Scientist: A phenylalanine on a helix of the target, the flagellar protein FlgN from Paenibacillus, sits ringed by side chains of a 77-residue minibinder.

The target sequence is: MTTPVSEIIDILKQQADLYDTMLGLEKEKTPAIIRNDMNELNAITAKERKWTIEAQRLEQERLRLTAGIVVQNGLSRVRAGVLSNLIKVVTDAKEKQELTELHHRLRETLQELKLVNENNKQMMEMSLDFIRFSLDLLVEDPNENVVYQHPLNRTAPGPGMGIFNKRY

The starting binder, our first lead, is: MPSLRTRSRALSRVRARVIRRLARGDSVVRRRFAERFPRMAAALDAYADADDDDERAESYLRAIERARPEEVRGRSR

Structure prediction before any mutation:
Amino acid sequence: MTTPVSEIIDILKQQADLYDTMLGLEKEKTPAIIRNDMNELNAITAKERKWTIEAQRLEQERLRLTAGIVVQNGLSRVRAGVLSNLIKVVTDAKEKQELTELHHRLRETLQELKLVNENNKQMMEMSLDFIRFSLDLLVEDPNENVVYQHPLNRTAPGPGMGIFNKRY
Amino acid sequence: MPSLRTRSRALSRVRARVIRRLARGDSVVRRRFAERFPRMAAALDAYADADDDDERAESYLRAIERARPEEVRGRSR
Repeated sequence: MTTPVSEIIDILKQQADLYDTMLGLEKEKTPAIIRNDMNELNAITAKERKWTIEAQRLEQERLRLTAGIVVQNGLSRVRAGVLSNLIKVVTDAKEKQELTELHHRLRETLQELKLVNENNKQMMEMSLDFIRFSLDLLVEDPNENVVYQHPLNRTAPGPGMGIFNKRY
Repeated sequence: MPSLRTRSRALSRVRARVIRRLARGDSVVRRRFAERFPRMAAALDAYADADDDDERAESYLRAIERARPEEVRGRSR
């Protein structure tokens, strides 16, 4: 028998798997940034954009499913969107245990994803700053044979800041 | 038009050329670098006593590639 909580558990499992995938992609970016491998960086970023859209869809579905639970359990809509508050009102022991384990898993994965993403963003900005400095220095020297490069692509955006919010 | 891989290699060579000039003690490059990246310039002092220019250049390259942005640009972030 499917319950509203069991549907939420299924969504959370999908989110956890998706964020693990995104964490792997974000970790792949670090060596690509160091190597200045723009082709690999563009490919990774395109995959991240695709998964970010799916992450947003899953979160909206989770929030929709929790709306029906809110009225019956005295939670406000805002408080029920925070997973730790939803866990408090779940009475089935198996469902409560699964939610608690998923909450822990999601929190750890998203915290690490945020840290790796911020580090990669800062490393990319630093790499671009140094390249600009280097090009300016070599172009100003008439004895340097520097082929003009097209401006680097804008720093590819990481996952949206919404996936780092404290609902987990 | 050059491929993305070819452009990435060209940018890496530009960076390497500047780092080699730093390692050789080019006074213009050292002054410009210290003005733009004062914290990184100070950090590279730890490698200034390398045995030769090529070894020093390699140490500088590794240090720059592994530097945190706050070590390079200061607090503007």

Colleague: That is the target's Phe130. All structures and outcomes here are computed predictions, untested by experiment.

Scientist: On the binder, Arg21 forms a salt bridge with target Asp141, Val72 rests on target Met126, and Ala10 has no steady contact. Does A10T/R21L/V72F bring stronger binding?

Colleague: No, predicted binding weakens, and no reliable pose emerges. Losing the salt bridge may contribute, but the replacements cannot be separated.

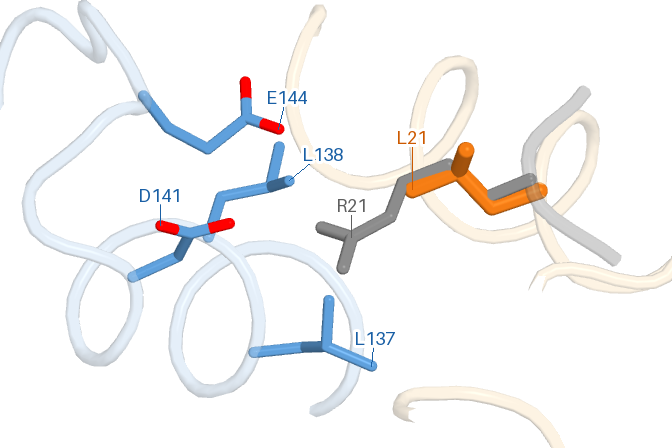
R21L overlaid on the lead's pose near target Asp141, with the old side chain gray, the new one orange and target residues blue. Only one of the repeated predictions is pictured each time, with dashes for its possible hydrogen bonds; only those that persist from model to model count as bonds in the text.

Scientist: Binder Arg15 hydrogen-bonds to the target's Ile34 backbone and touches Phe130, Arg17 meets Leu138 and Glu144, and Phe33 lies against Phe130 and Phe133. Would R15K/R17Q/F33S hold more firmly?

Colleague: Less firmly, by prediction, with its placement uncertain. Serine probably cannot replace the aromatic packing, and glutamine cannot form a salt bridge.

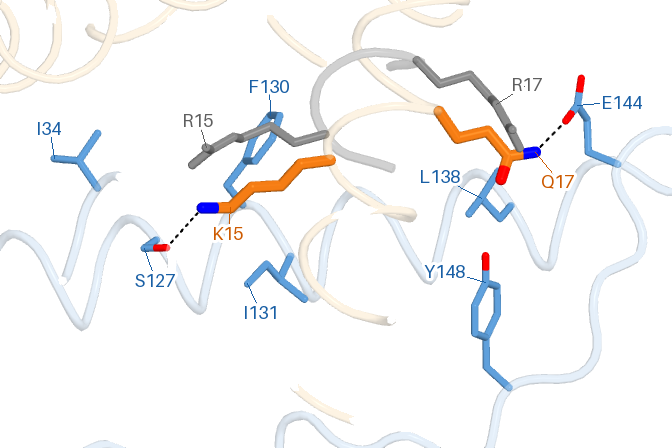
R15K/R17Q near target Ile34, Phe130, Leu138 and Glu144.

Scientist: R17T/I19M/R77K changes Arg17 again, plus Ile19, which touches target Phe130, and Arg77, which has no steady partner. Does it strengthen or weaken the complex?

Colleague: It weakens the modelled complex and leaves the pose unresolved. Either helix 1 replacement could disturb existing contacts.

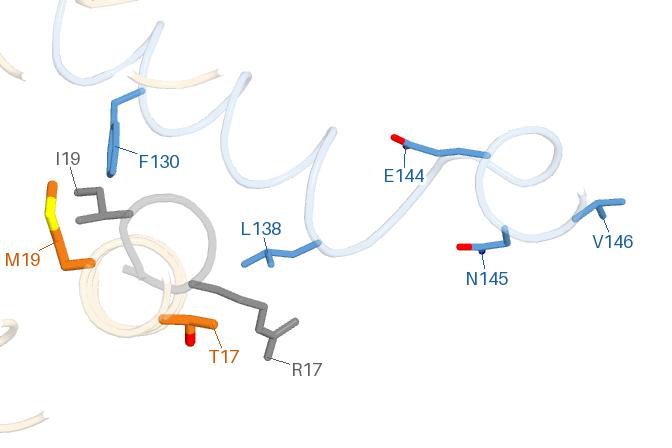
R17T/I19M near target Phe130, Leu138 and Glu144.

Scientist: Suppose F33L were built, changing only the helix 2 ring against target Phe130 and Phe133. Would it beat the current lead?

Colleague: Probably not; it is predicted to fall short, without a dependable pose. Leucine is still hydrophobic, so the ring's size or flat shape seems to matter.

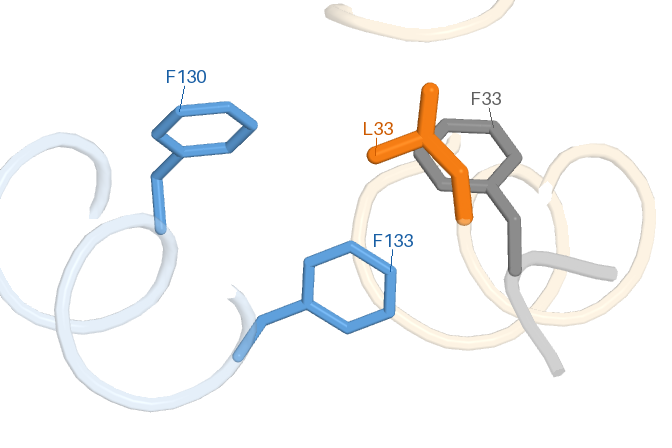
F33L beside target Phe130 and Phe133.

Scientist: Ile64, on binder helix 4, also touches target Phe130. Does I64M improve binding?

Colleague: No, computed binding drops, and the arrangement is uncertain. Flexible methionine may support that ring less well than branched isoleucine.

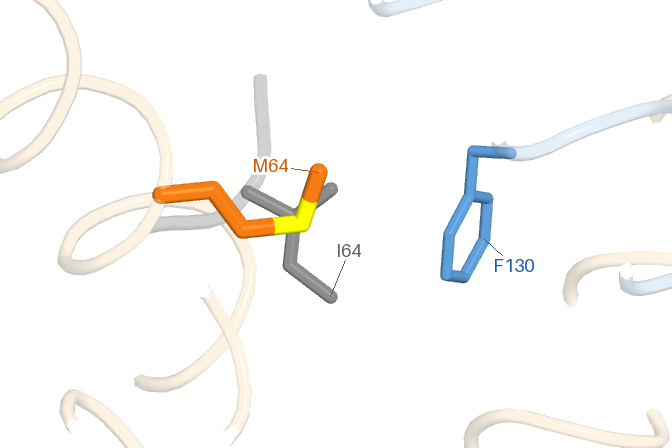
I64M overlaid on the lead's pose beside target Phe130.

Scientist: Binder Val14 nestles among target Ser134, Leu135 and Leu138, Arg15 meets Ile34 and Phe130, and Arg73 pairs with Glu125 and Asp129. Would V14R/R15A/R73S grip more tightly?

Colleague: Less tightly, the prediction says, with no clear pose. Crowding at position 14 and the loss of either arginine are all plausible causes.

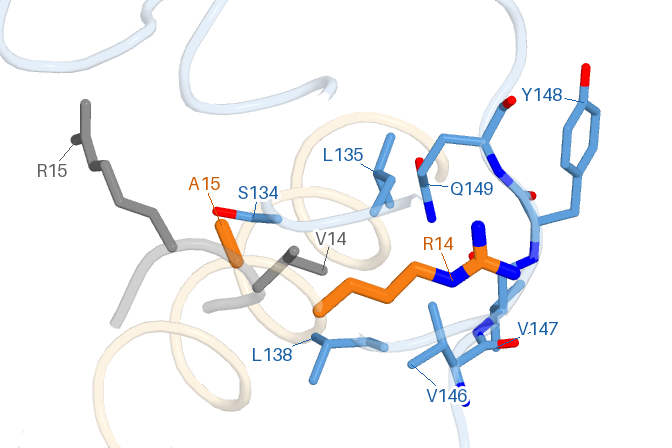
V14R/R15A overlaid on the lead's pose near target Ser134, Leu135 and Leu138.

Scientist: A10S/R15F/R32V revisits Ala10 and Arg15 and removes Arg32, which lies on target Phe133 and pairs with Glu140. Is the complex stronger or weaker?

Colleague: It is predicted to be weaker, and its geometry is unsettled. Both arginines combine packing with polar bonds, which their nonpolar replacements presumably cannot reproduce.

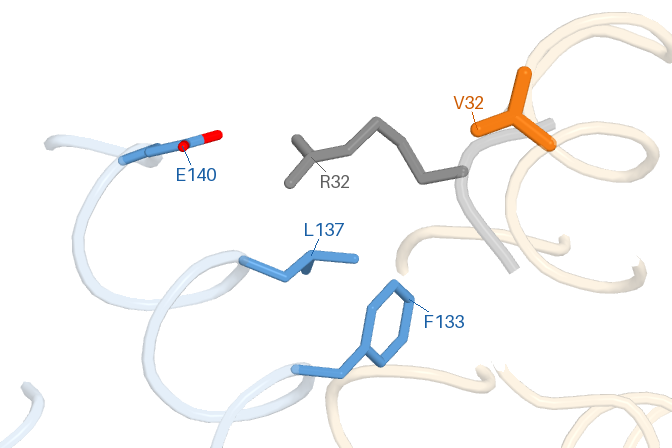
R32V overlaid on the lead's pose near target Phe133, Leu137 and Glu140.

Scientist: F33S/E70Q/R77A removes the ring facing target Phe130 and Phe133, along with two residues lacking steady contacts. Would it outdo the current lead?

Colleague: Probably not; expected binding is poorer, with no trustworthy pose. Given F33L, I suspect position 33, though this design does not isolate it. The starting binder remains the lead.

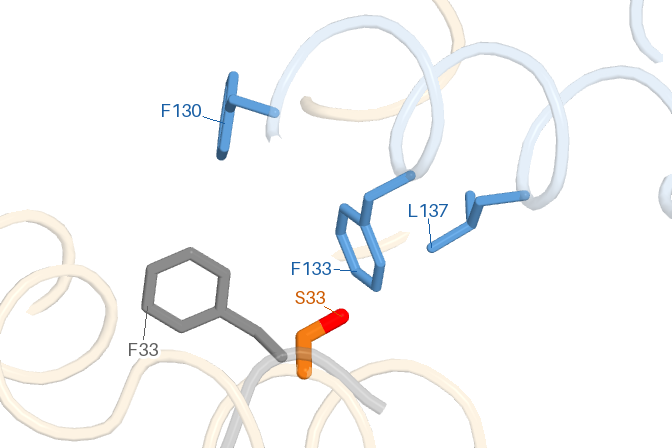
F33S overlaid on the lead's pose near target Phe130, Phe133 and Leu137.

Scientist: Arg68, on binder helix 4, makes no lasting target contact. Does R68M give stronger binding?

Colleague: Yes, predicted binding is far stronger, and this becomes the current lead. Met68 settles against target Ile34, Met123 and Met126. The pose shifts, bringing binder Phe37, Met40 and Glu71 onto Met126, while Pro69 leaves target Gln122. An uncharged, flexible side chain likely suits this greasy patch better than arginine does.

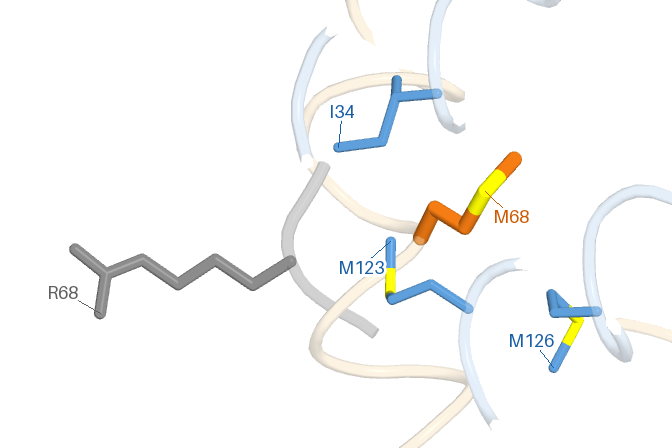
R68M near target Ile34, Met123 and Met126, with the old binder overlaid on the new pose.

Scientist: Leu4, early in binder helix 1, only grazes target Asn39. With L4P, would the hold be firmer?

Colleague: No, about as firm in the model, so the lead stays. Pro4 still just brushes Asn39, though binder Val18 gains contact with target Leu138. Proline is often tolerated near a helix's start, which may apply here.

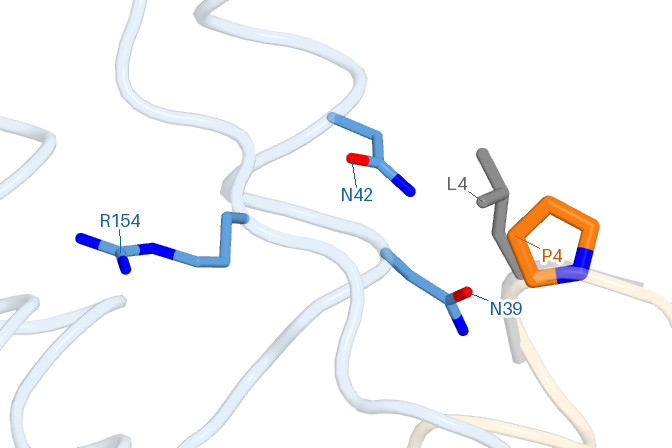
L4P near target Asn39, Asn42 and Arg154.

Scientist: Binder Val14 touches target Ser134, Leu135 and Leu138, Glu65 touches Ile34, and Pro38 in helix 3 has no regular partner. Does V14H/P38E/E65I strengthen or weaken the complex?

Colleague: It greatly weakens the predicted complex, leaving no credible pose. Position 14 may prefer a small nonpolar residue, but neither histidine nor arginine appears there as a lone replacement.

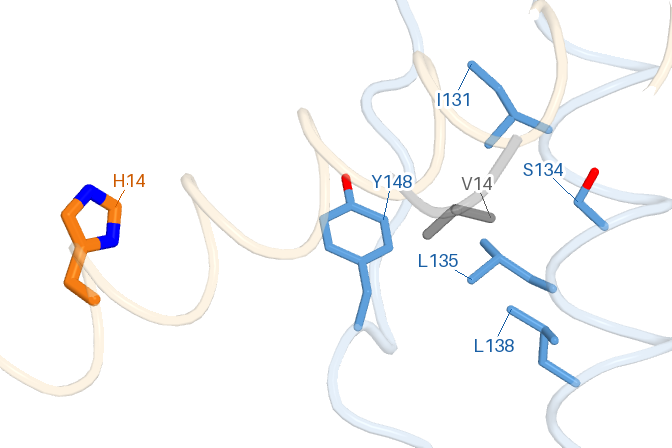
V14H overlaid on the lead's pose near target Ser134, Leu135 and Leu138.

Scientist: Ala50 sits in a binder loop without steady target contact. If A50L were made, would it beat the current lead?

Colleague: Probably not; they are predicted to be about even, and the lead stays. Leucine finds no partner either, apparently being too far from the target.

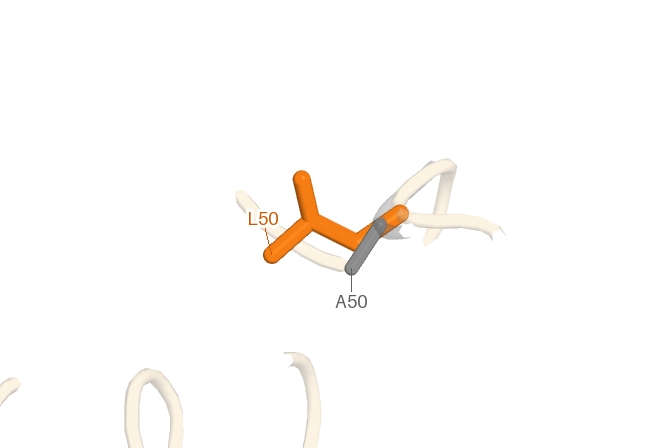
A50L, with no target residue close enough to draw.

Scientist: In the current lead, Arg17 lies along target Leu138. Does R17H make binding stronger?

Colleague: No, modelled binding falls sharply, and the pose becomes doubtful. Histidine may lack the reach or charge this spot needs, which would also fit the designs carrying glutamine and threonine.

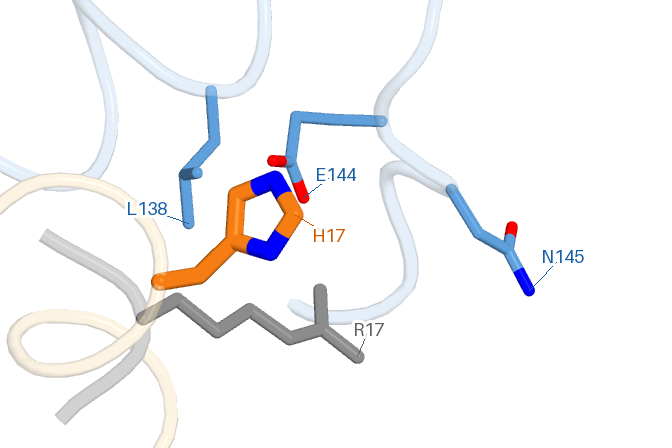
R17H overlaid on the lead's pose near target Leu138, Glu144 and Asn145.

Scientist: Glu71, on binder helix 4, leans on target Met126. Would E71Y hold on more firmly?

Colleague: No, it is expected to hold far less firmly. Tyr71 still touches Met126, but binder Val72 and Arg75 lose their contact with it. The bulky ring may keep those neighbours away.

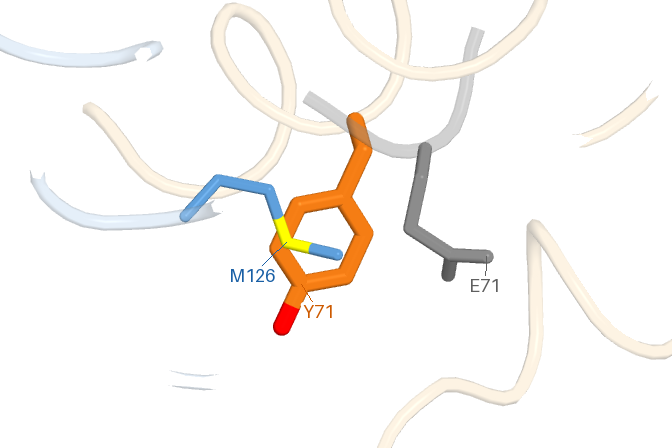
E71Y beside target Met126.

Scientist: On binder helix 1, Leu4 skims target Asn39, Arg7 has no stable contact, and Ser12 scarcely reaches target Arg35 and Asn36. Does L4P/R7E/S12N strengthen or weaken the complex?

Colleague: It strengthens the predicted complex and becomes the current lead. Pro4 rests against target Met38 and Asn39, Glu7 meets Met38, and Asn12 hydrogen-bonds to Asn36 and the Arg35 backbone. Asparagine's longer reach is a plausible explanation. L4P alone is neutral, but the contributions within this combination remain unseparated.

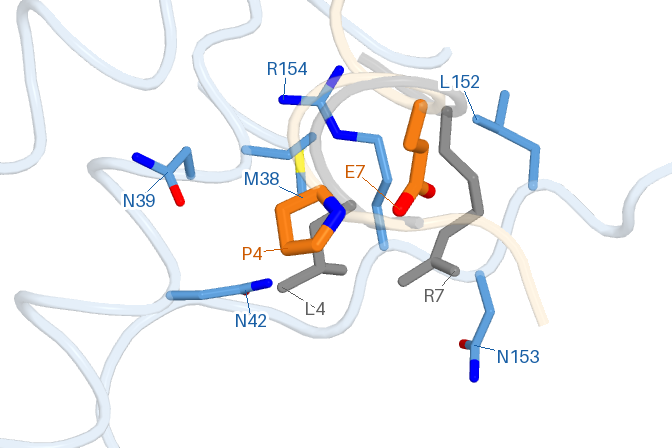
L4P/R7E near target Met38, Asn39 and Asn42.

Scientist: Which design is best overall?

Colleague: That one, carrying L4P/R7E/S12N/R68M. It is predicted to bind far better than the start, with a confidently modelled interface.

Its sequence is: MPSPRTESRALNRVRARVIRRLARGDSVVRRRFAERFPRMAAALDAYADADDDDERAESYLRAIERAMPEEVRGRSR

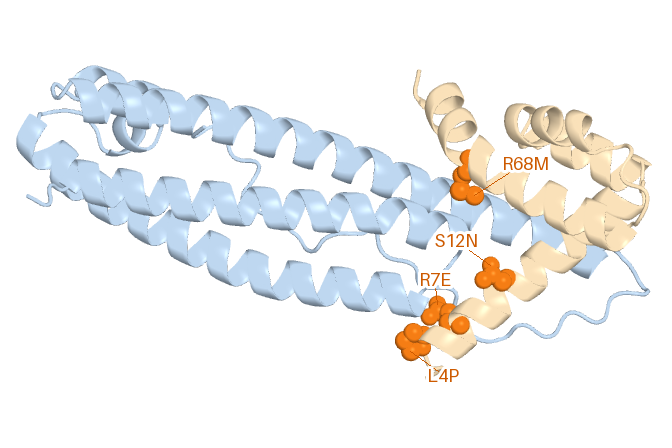
The final complex, with the target pale blue, the binder pale orange and the L4P/R7E/S12N/R68M side chains as orange spheres.

Scientist: So what does this target want from a binder?

Colleague: The predictions most clearly favor methionine at binder position 68, against target Ile34, Met123 and Met126. Around target Phe130 they favor aromatic Phe33 and branched Ile64, and beside target Leu138 and Glu144, a long, charged Arg17.

Less certainly, because the evidence comes from combined replacements, they favor compact Val14, the arginines at binder positions 15, 21 and 32 for polar bonds, and Pro4, Glu7 and Asn12 together against the target stretch from Arg35 to Asn39.

They argue against shrinking binder Phe33, shortening Arg17, or putting methionine at 64 or tyrosine at 71. Added hydrophobic bulk brings no predicted gain at distant position 50; it seems to pay where it fits a nonpolar patch without displacing its neighbours.